Interviewer: The target is the D-alanyl carrier protein of Heyndrickxia ginsengihumi: MEKQEVFNMLAEVCQDDVVVNEPDIDLFEHNLLDSFGIITLLVEIEGRFGISIPITEFTREEWNTPNQIARKLAERE

The starting binder is a nanobody: QVQLAESGGGLVQAGGSLRLSCAASGRLSSFYLAGWFRQAPGKERDFVAGITLRLDKTYYADSVKGRFTITRDNYKNTLYLQMDSLKPEDTAVYYCKGLSSSGRGSRFQFVWGQGTLVTVSS

Computed backbone of the complex, before any changes:
């Protein structure tokens, strides 16, 4: 998958294009992603990329920016 | 747009059970994700439980896991929250929330119900 596809998905889930324009923004600090948003994101990741991520592996310390999410997804391809 | 309406709240003794309902004005299955939140007095709304409507995968806050069960009925277009082993700290207004993918463009839409009060007495 391409980074841009991940960023576009995040913009849809977070309802804000800032995630495309500032790919190191902290999604939790800026209230772009909450618990319902995380579940939504995991559903979209599986639907778009075929990657299943248990919610317990989605940590705010390692999944907190668009760049980190893209890196984590690339590791699981 | 599909609307959500909660019912089933009330006063219950600690250790008791209660079932909340969330009726959709249209097809419940039009949501990707539906769930329950609660707001205790003076606090923000906290996640309680969620269900993915394509896969029926369920998610629970740690504080309710093992005591609460989320289910759905597609024929009645209704989401349920079965609450067992209730504690006074479960006292809150309970809200139903749905996530729809049917909006135009790249945006998801959230729909909230109006809330139903649950009071758990010791």
């Amino acid at each position: 998958m391409e980074k841009q596809e991940v960023f576009n998905m995040l913009a849809e889930v977070c309802q804000d294009d800032v995630v495309v324009n500032e790919p190191d923004i902290d999604l939790f600090e800026h209230n772009l992603l909450d618990s319902f948003g995380i579940i939504t994101l995991l559903v979209e990741i599986e639907g778009r990329f075929g990657i299943s991520i248990p919610i317990t592996e989605f940590t705010r310390e390692e999944w907190n920016t668009p760049n980190q999410i893209a890196r984590k997804l690339a590791e699981r391809e | 747009q599909v609307q959500l309406a909660e019912s089933g709240g009330g006063l219950v003794q600690a250790g008791g059970s209660l079932r909340l309902s969330c009726a959709a004005s249209g097809r419940l299955s039009s949501f990707y994700l539906a769930g329950w939140f609660r707001q205790a007095p003076g606090k923000e709304r906290d996640f309680v439980a969620g269900i993915t409507l394509r896969l029926d995968k369920t998610y629970y806050a740690d504080s309710v896991k093992g005591r609460f069960t989320i289910t759905r009925d597609n024929y009645k277009n209704t989401l349920y929250l079965q609450m067992d082993s209730l504690k006074p700290e479960d006292t809150a207004v309970y809200y139903c929330k749905g996530l729809s993918s049917s909006g135009r463009g790249s945006r998801f839409q959230f729909v909230w119900g109006q809330g139903t009060l649950v009071t758990v007495s010791s």

Where do they meet?

Designer: On a largely helical patch of the target, with hydrophobic V13, F36, I39 and I55 alongside E12, Q15, T40 and E44. The nanobody uses all three CDR loops plus framework residues F37 and F47. Numbering is sequential along each chain, not an antibody scheme. All structures and binding effects here are computed, not measured.

Interviewer: Each round alters the template, the best binder so far. Is the first variant, R107→I in CDR3, worse at binding?

Designer: Yes, it's predicted to be worse, with no reliable pose. The arginine has no stable target contact to lose, so the contacts don't explain it.

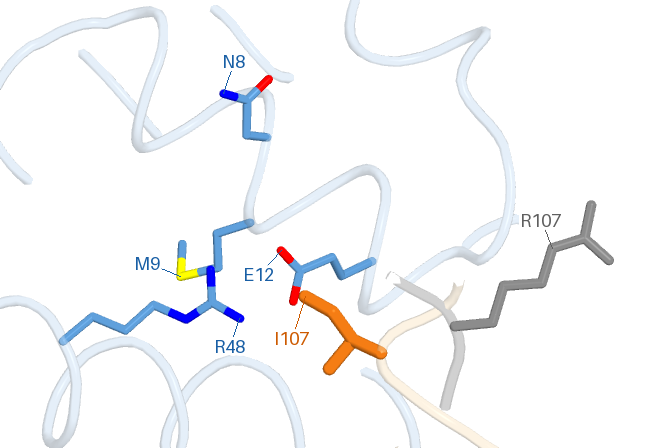
R107→I overlaid on the template's pose near target E12 and R48, with the old side chain gray, the new orange and target residues blue. Here and below, any dashes link polar atoms that lie close in one sampled model; a bond that most other predictions lack is treated as absent in the text.

Interviewer: Is the target bound less tightly after L33→F, Y59→G, S106→T and F108→W?

Designer: Far less tightly, by prediction, and the pose becomes uncertain. In the template, L33 rests on target F36 and I39, Y59 on I39 and I55, and F108 on E12, V13 and E44. Added bulk or the lost tyrosine ring could be responsible.

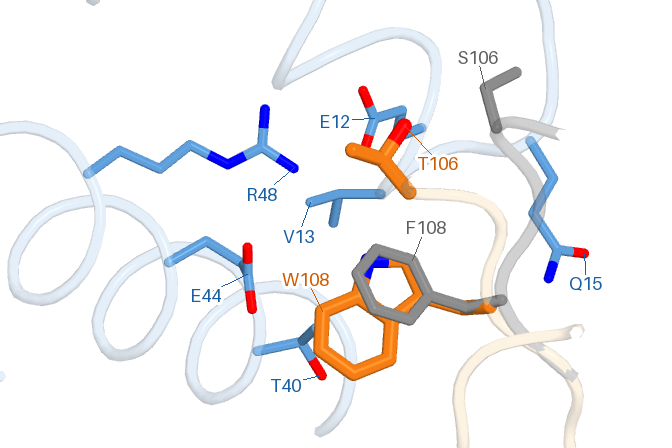
F108→W and S106→T overlaid on the template's pose by target E12, V13 and E44.

Interviewer: Does G35→D in CDR1 gain affinity?

Designer: No, predicted affinity falls sharply, with no convincing pose. The glycine grazes target F36, so aspartate probably forces a charge against that hydrophobic ring.

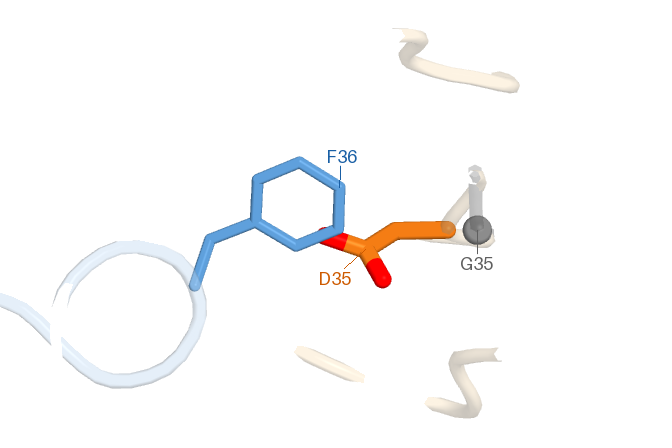
G35→D overlaid on the template's pose beside target F36.

Interviewer: Does Y59→N in CDR2 make a better or worse binder?

Designer: A much worse one in the model, which can't place it reliably. Tyrosine covers target I39 and I55, and small, polar asparagine is presumably a poor partner for them.

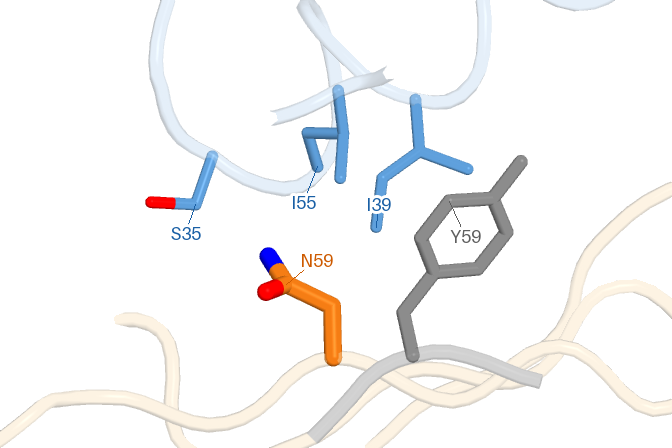
Y59→N with target S35, I39 and I55.

Interviewer: Is binding worse with Y32→S, L99→A, S106→G and F110→Y?

Designer: No, it's predicted to be better, and this becomes the template. Y110 keeps phenylalanine's packing on target Q15 and F36 and adds a hydrogen bond to the V13 backbone. A99 sits against F36, where leucine met T40, while positions 32 and 106 contribute little contact. Binder R107 gains a salt bridge to target D17, and F108 a backbone bond to E12. No single swap can take the credit.

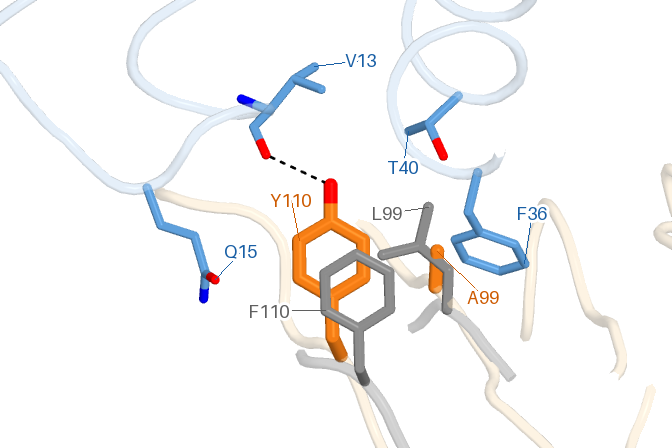
F110→Y and L99→A with target V13, Q15, F36 and T40.

Interviewer: Does binding suffer with L33→H, G35→I, K97→S and A99→V?

Designer: Yes, it's expected to weaken. H33 hydrogen-bonds to target T40 but gives up leucine's packing on F36 and I39, which I35 now touches. S97 still meets F36, whereas V99 only brushes T40. Binder F108 and Y110 lose their bonds to the E12 and V13 backbones, so bulk near F36 may be displacing CDR3.

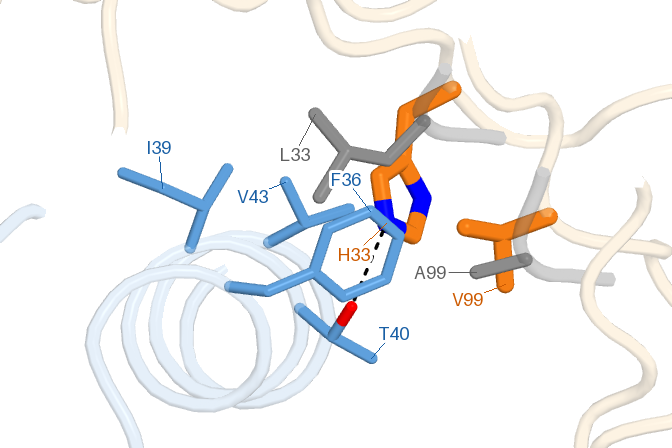
L33→H and A99→V with target F36, I39, T40 and V43.

Interviewer: Is the target held less tightly after K97→I, G105→L, G106→L and R107→G?

Designer: Yes, less tightly in the model. I97 still meets target F36, but neither leucine finds a lasting contact. Arginine's links to Q15 and D17 go, as do binder F108's backbone bonds to E12 and Q15. Moving the glycines may reshape the loop.

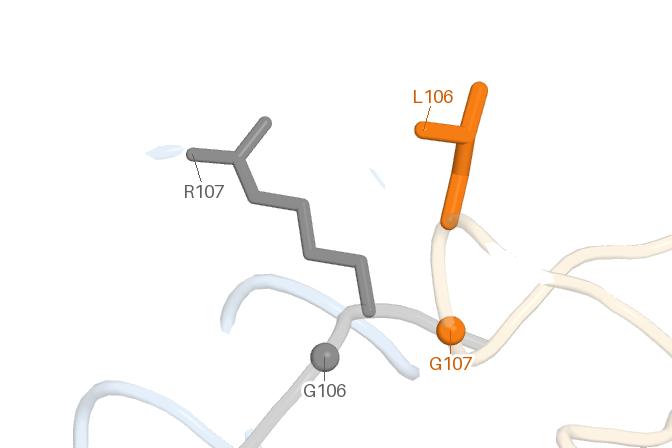
R107→G and G106→L, with the old binder overlaid on the new pose and no target residue near enough to draw.

Interviewer: Do G35→K, G98→N, G105→S and F108→Y gain affinity?

Designer: No, computed affinity drops steeply, and no dependable pose emerges. Glycines 35 and 98 both skim target F36, where there may be little room for polar side chains, though the other swaps could matter too.

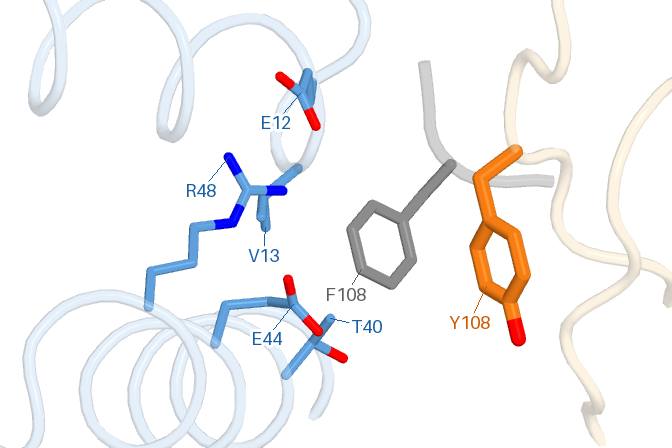
F108→Y overlaid on the template's pose by target E12, V13, T40 and E44.

Interviewer: Does F108→L alone make a better or worse binder?

Designer: A far better one, by prediction, and it's the new template. Leucine gives up target E44 but keeps packing on E12, V13 and T40, with backbone bonds to E12 and Q15. Binder Y110 now also packs on V13 and T40, and R54 forms a salt bridge with target E46. The smaller hydrophobe seems to let its neighbor settle closer.

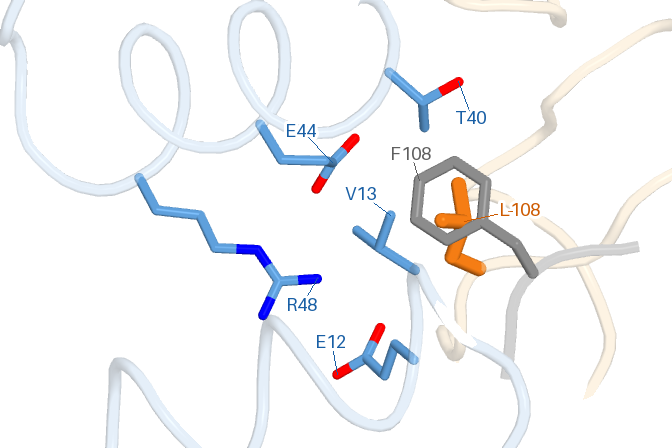
F108→L with target E12, V13, T40 and E44.

Interviewer: Is binding worse with S101→A, G106→W, R107→G and Y110→W?

Designer: Yes, it's predicted to be much worse. W110 covers the same target residues as tyrosine but lacks the hydrogen bond to V13, one plausible cause. A101 and W106 make no sustained contact, and G107 only skims E12, which arginine leans on.

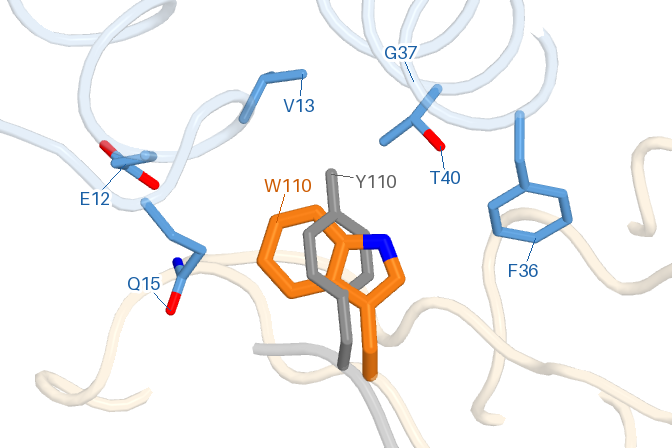
Y110→W with target V13, Q15, F36 and T40.

Interviewer: Does the grip loosen after L33→G, G106→W, L108→Q and Y110→H?

Designer: Yes, greatly in the model, and the pose is unreliable. Both leucines and the tyrosine give way to smaller or more polar residues, probably stripping hydrophobic cover from target V13, F36 and I39.

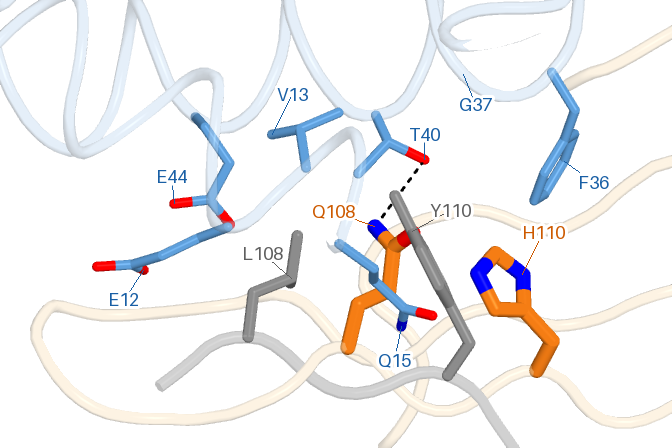
L108→Q and Y110→H with target E12, V13, Q15, F36 and T40.

Interviewer: Do L33→M, G98→D, R107→H and L108→P gain affinity?

Designer: No, expected affinity falls heavily, without a trustworthy pose. Proline lacks a backbone NH, which could disrupt position 108's bonding to the target, and D98 would put a charge near target F36. Either is a suspect.

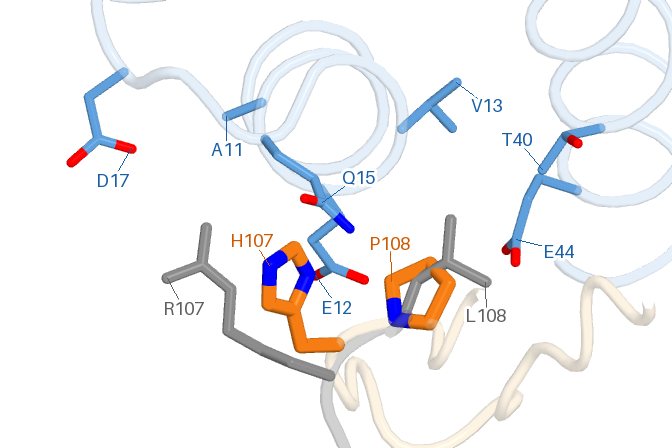
L108→P and R107→H with target E12, V13, Q15 and D17.

Interviewer: Does S32→L in CDR1 make a better or worse binder?

Designer: Neither; predicted binding is comparable, so the template stays. Leucine packs on target V43 and E44, which serine only grazes, but binder Y110 loses T40. Those changes may cancel.

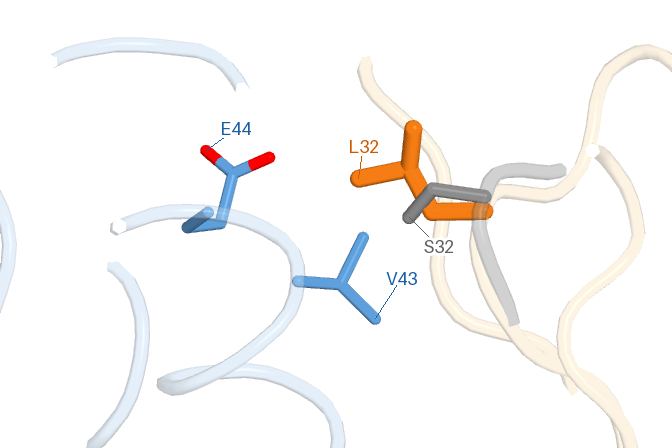
S32→L with target V43 and E44.

Interviewer: Is the L33→S variant worse at binding the target?

Designer: No, it's computed to be about equivalent, and isn't kept. Serine retains target F36, loses I39 and hydrogen-bonds to T40, while binder S32 bonds to E44. Polar contacts may make up for the lost packing.

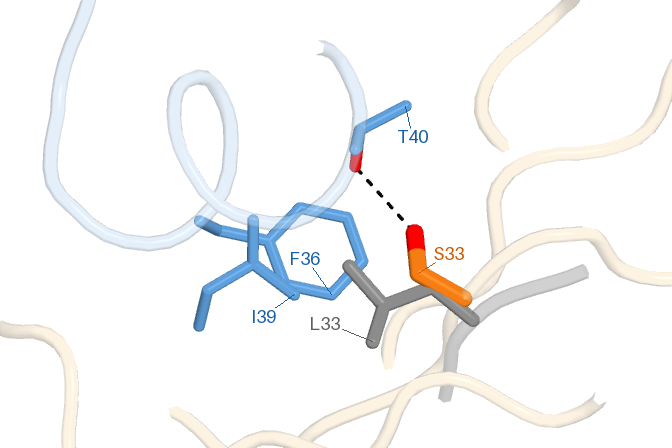
L33→S with target F36, I39 and T40.

Interviewer: Is binding weaker with L33→V, A34→M, S101→H and R107→I?

Designer: No, it's predicted to be stronger, and all are carried forward. V33 keeps target F36, I39 and T40 and adds V43. H101 hydrogen-bonds to E44, which serine merely brushes. M34 and I107 hardly touch the target. R107→I alone fares worse on the starting binder, so either context matters or its companions offset it.

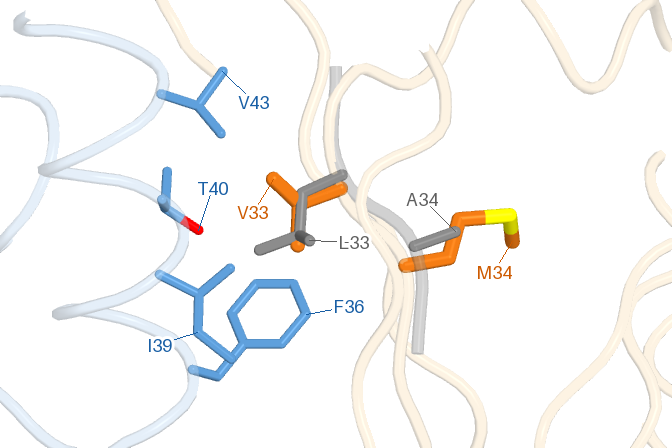
L33→V and A34→M with target F36, I39, T40 and V43.

Interviewer: Is the target bound less tightly after T52→Y in CDR2?

Designer: No, about equally tightly in the model, so threonine stays. Both residues rest on target V43. Tyrosine adds a hydrogen bond to E46, but such a bond may gain little over bonding to water.

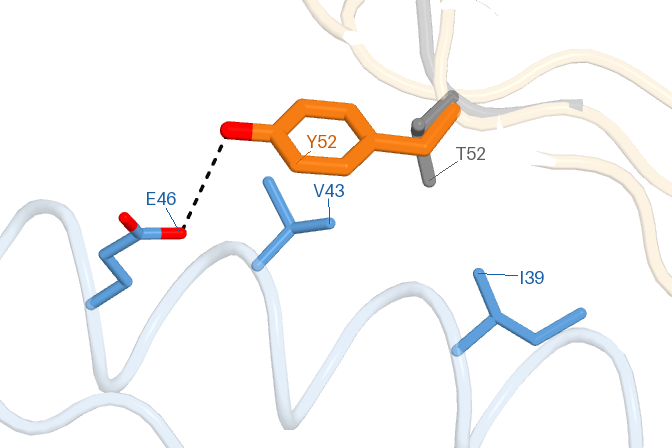
T52→Y with target I39, V43 and E46.

Interviewer: Do T52→L, Y59→W, L108→F and Y110→A gain affinity?

Designer: No, predicted affinity declines. A110 loses all of tyrosine's contacts, and F108 packs like leucine but without the backbone bond to target E12. W59 trades target I55 for S35, and L52 only grazes V43. New hydrogen bonds from binder S102 to target E44 and R48 apparently don't compensate.

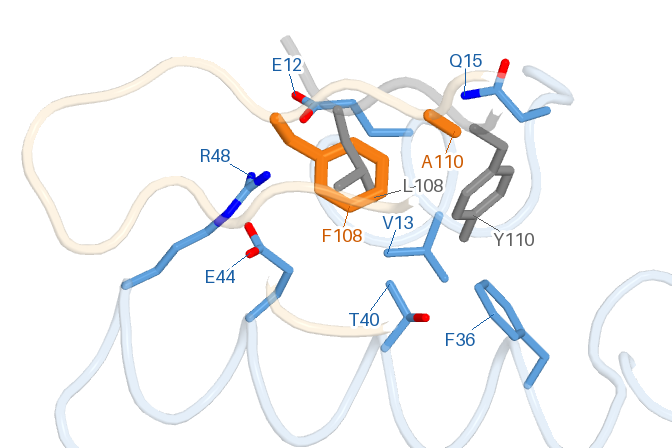
L108→F and Y110→A with target E12, V13, Q15, F36 and T40.

Interviewer: Which design is best overall?

Designer: The template carrying Y32→S, L33→V, A34→M, L99→A, S101→H, S106→G, R107→I, F108→L and F110→Y. It's predicted to bind far better than the start, with a confidently modelled interface.

Its sequence is: QVQLAESGGGLVQAGGSLRLSCAASGRLSSFSVMGWFRQAPGKERDFVAGITLRLDKTYYADSVKGRFTITRDNYKNTLYLQMDSLKPEDTAVYYCKGASHSGRGGILQYVWGQGTLVTVSS

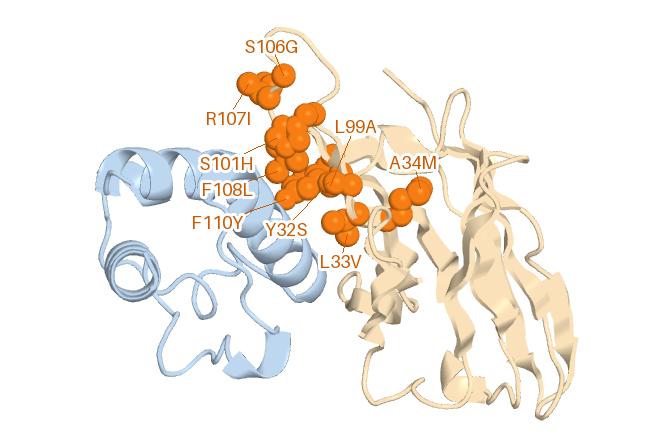
The final complex, with the target pale blue, the binder pale orange and side chains that differ from the start as orange spheres.

Interviewer: What does this target want from a binder?

Designer: The predictions favor snug hydrophobic cover with a few hydrogen bonds. Binder V33, F37, F47, A99 and the carbon chain of K97 surround target F36, while Y59 covers I39 and I55. L108 and Y110 pack around V13 and T40 and bond to the target's backbone. Leucine over phenylalanine at 108 is the clearest single gain. Support for Y110, and for H101 facing E44, comes only from combined swaps.

Positions 32, 33 and 52 tolerate some variety. The predictions argue against aspartate at 35 and asparagine at 59, and less directly against crowding G98 or losing Y110's ring and hydroxyl. An added contact alone doesn't guarantee better predicted binding.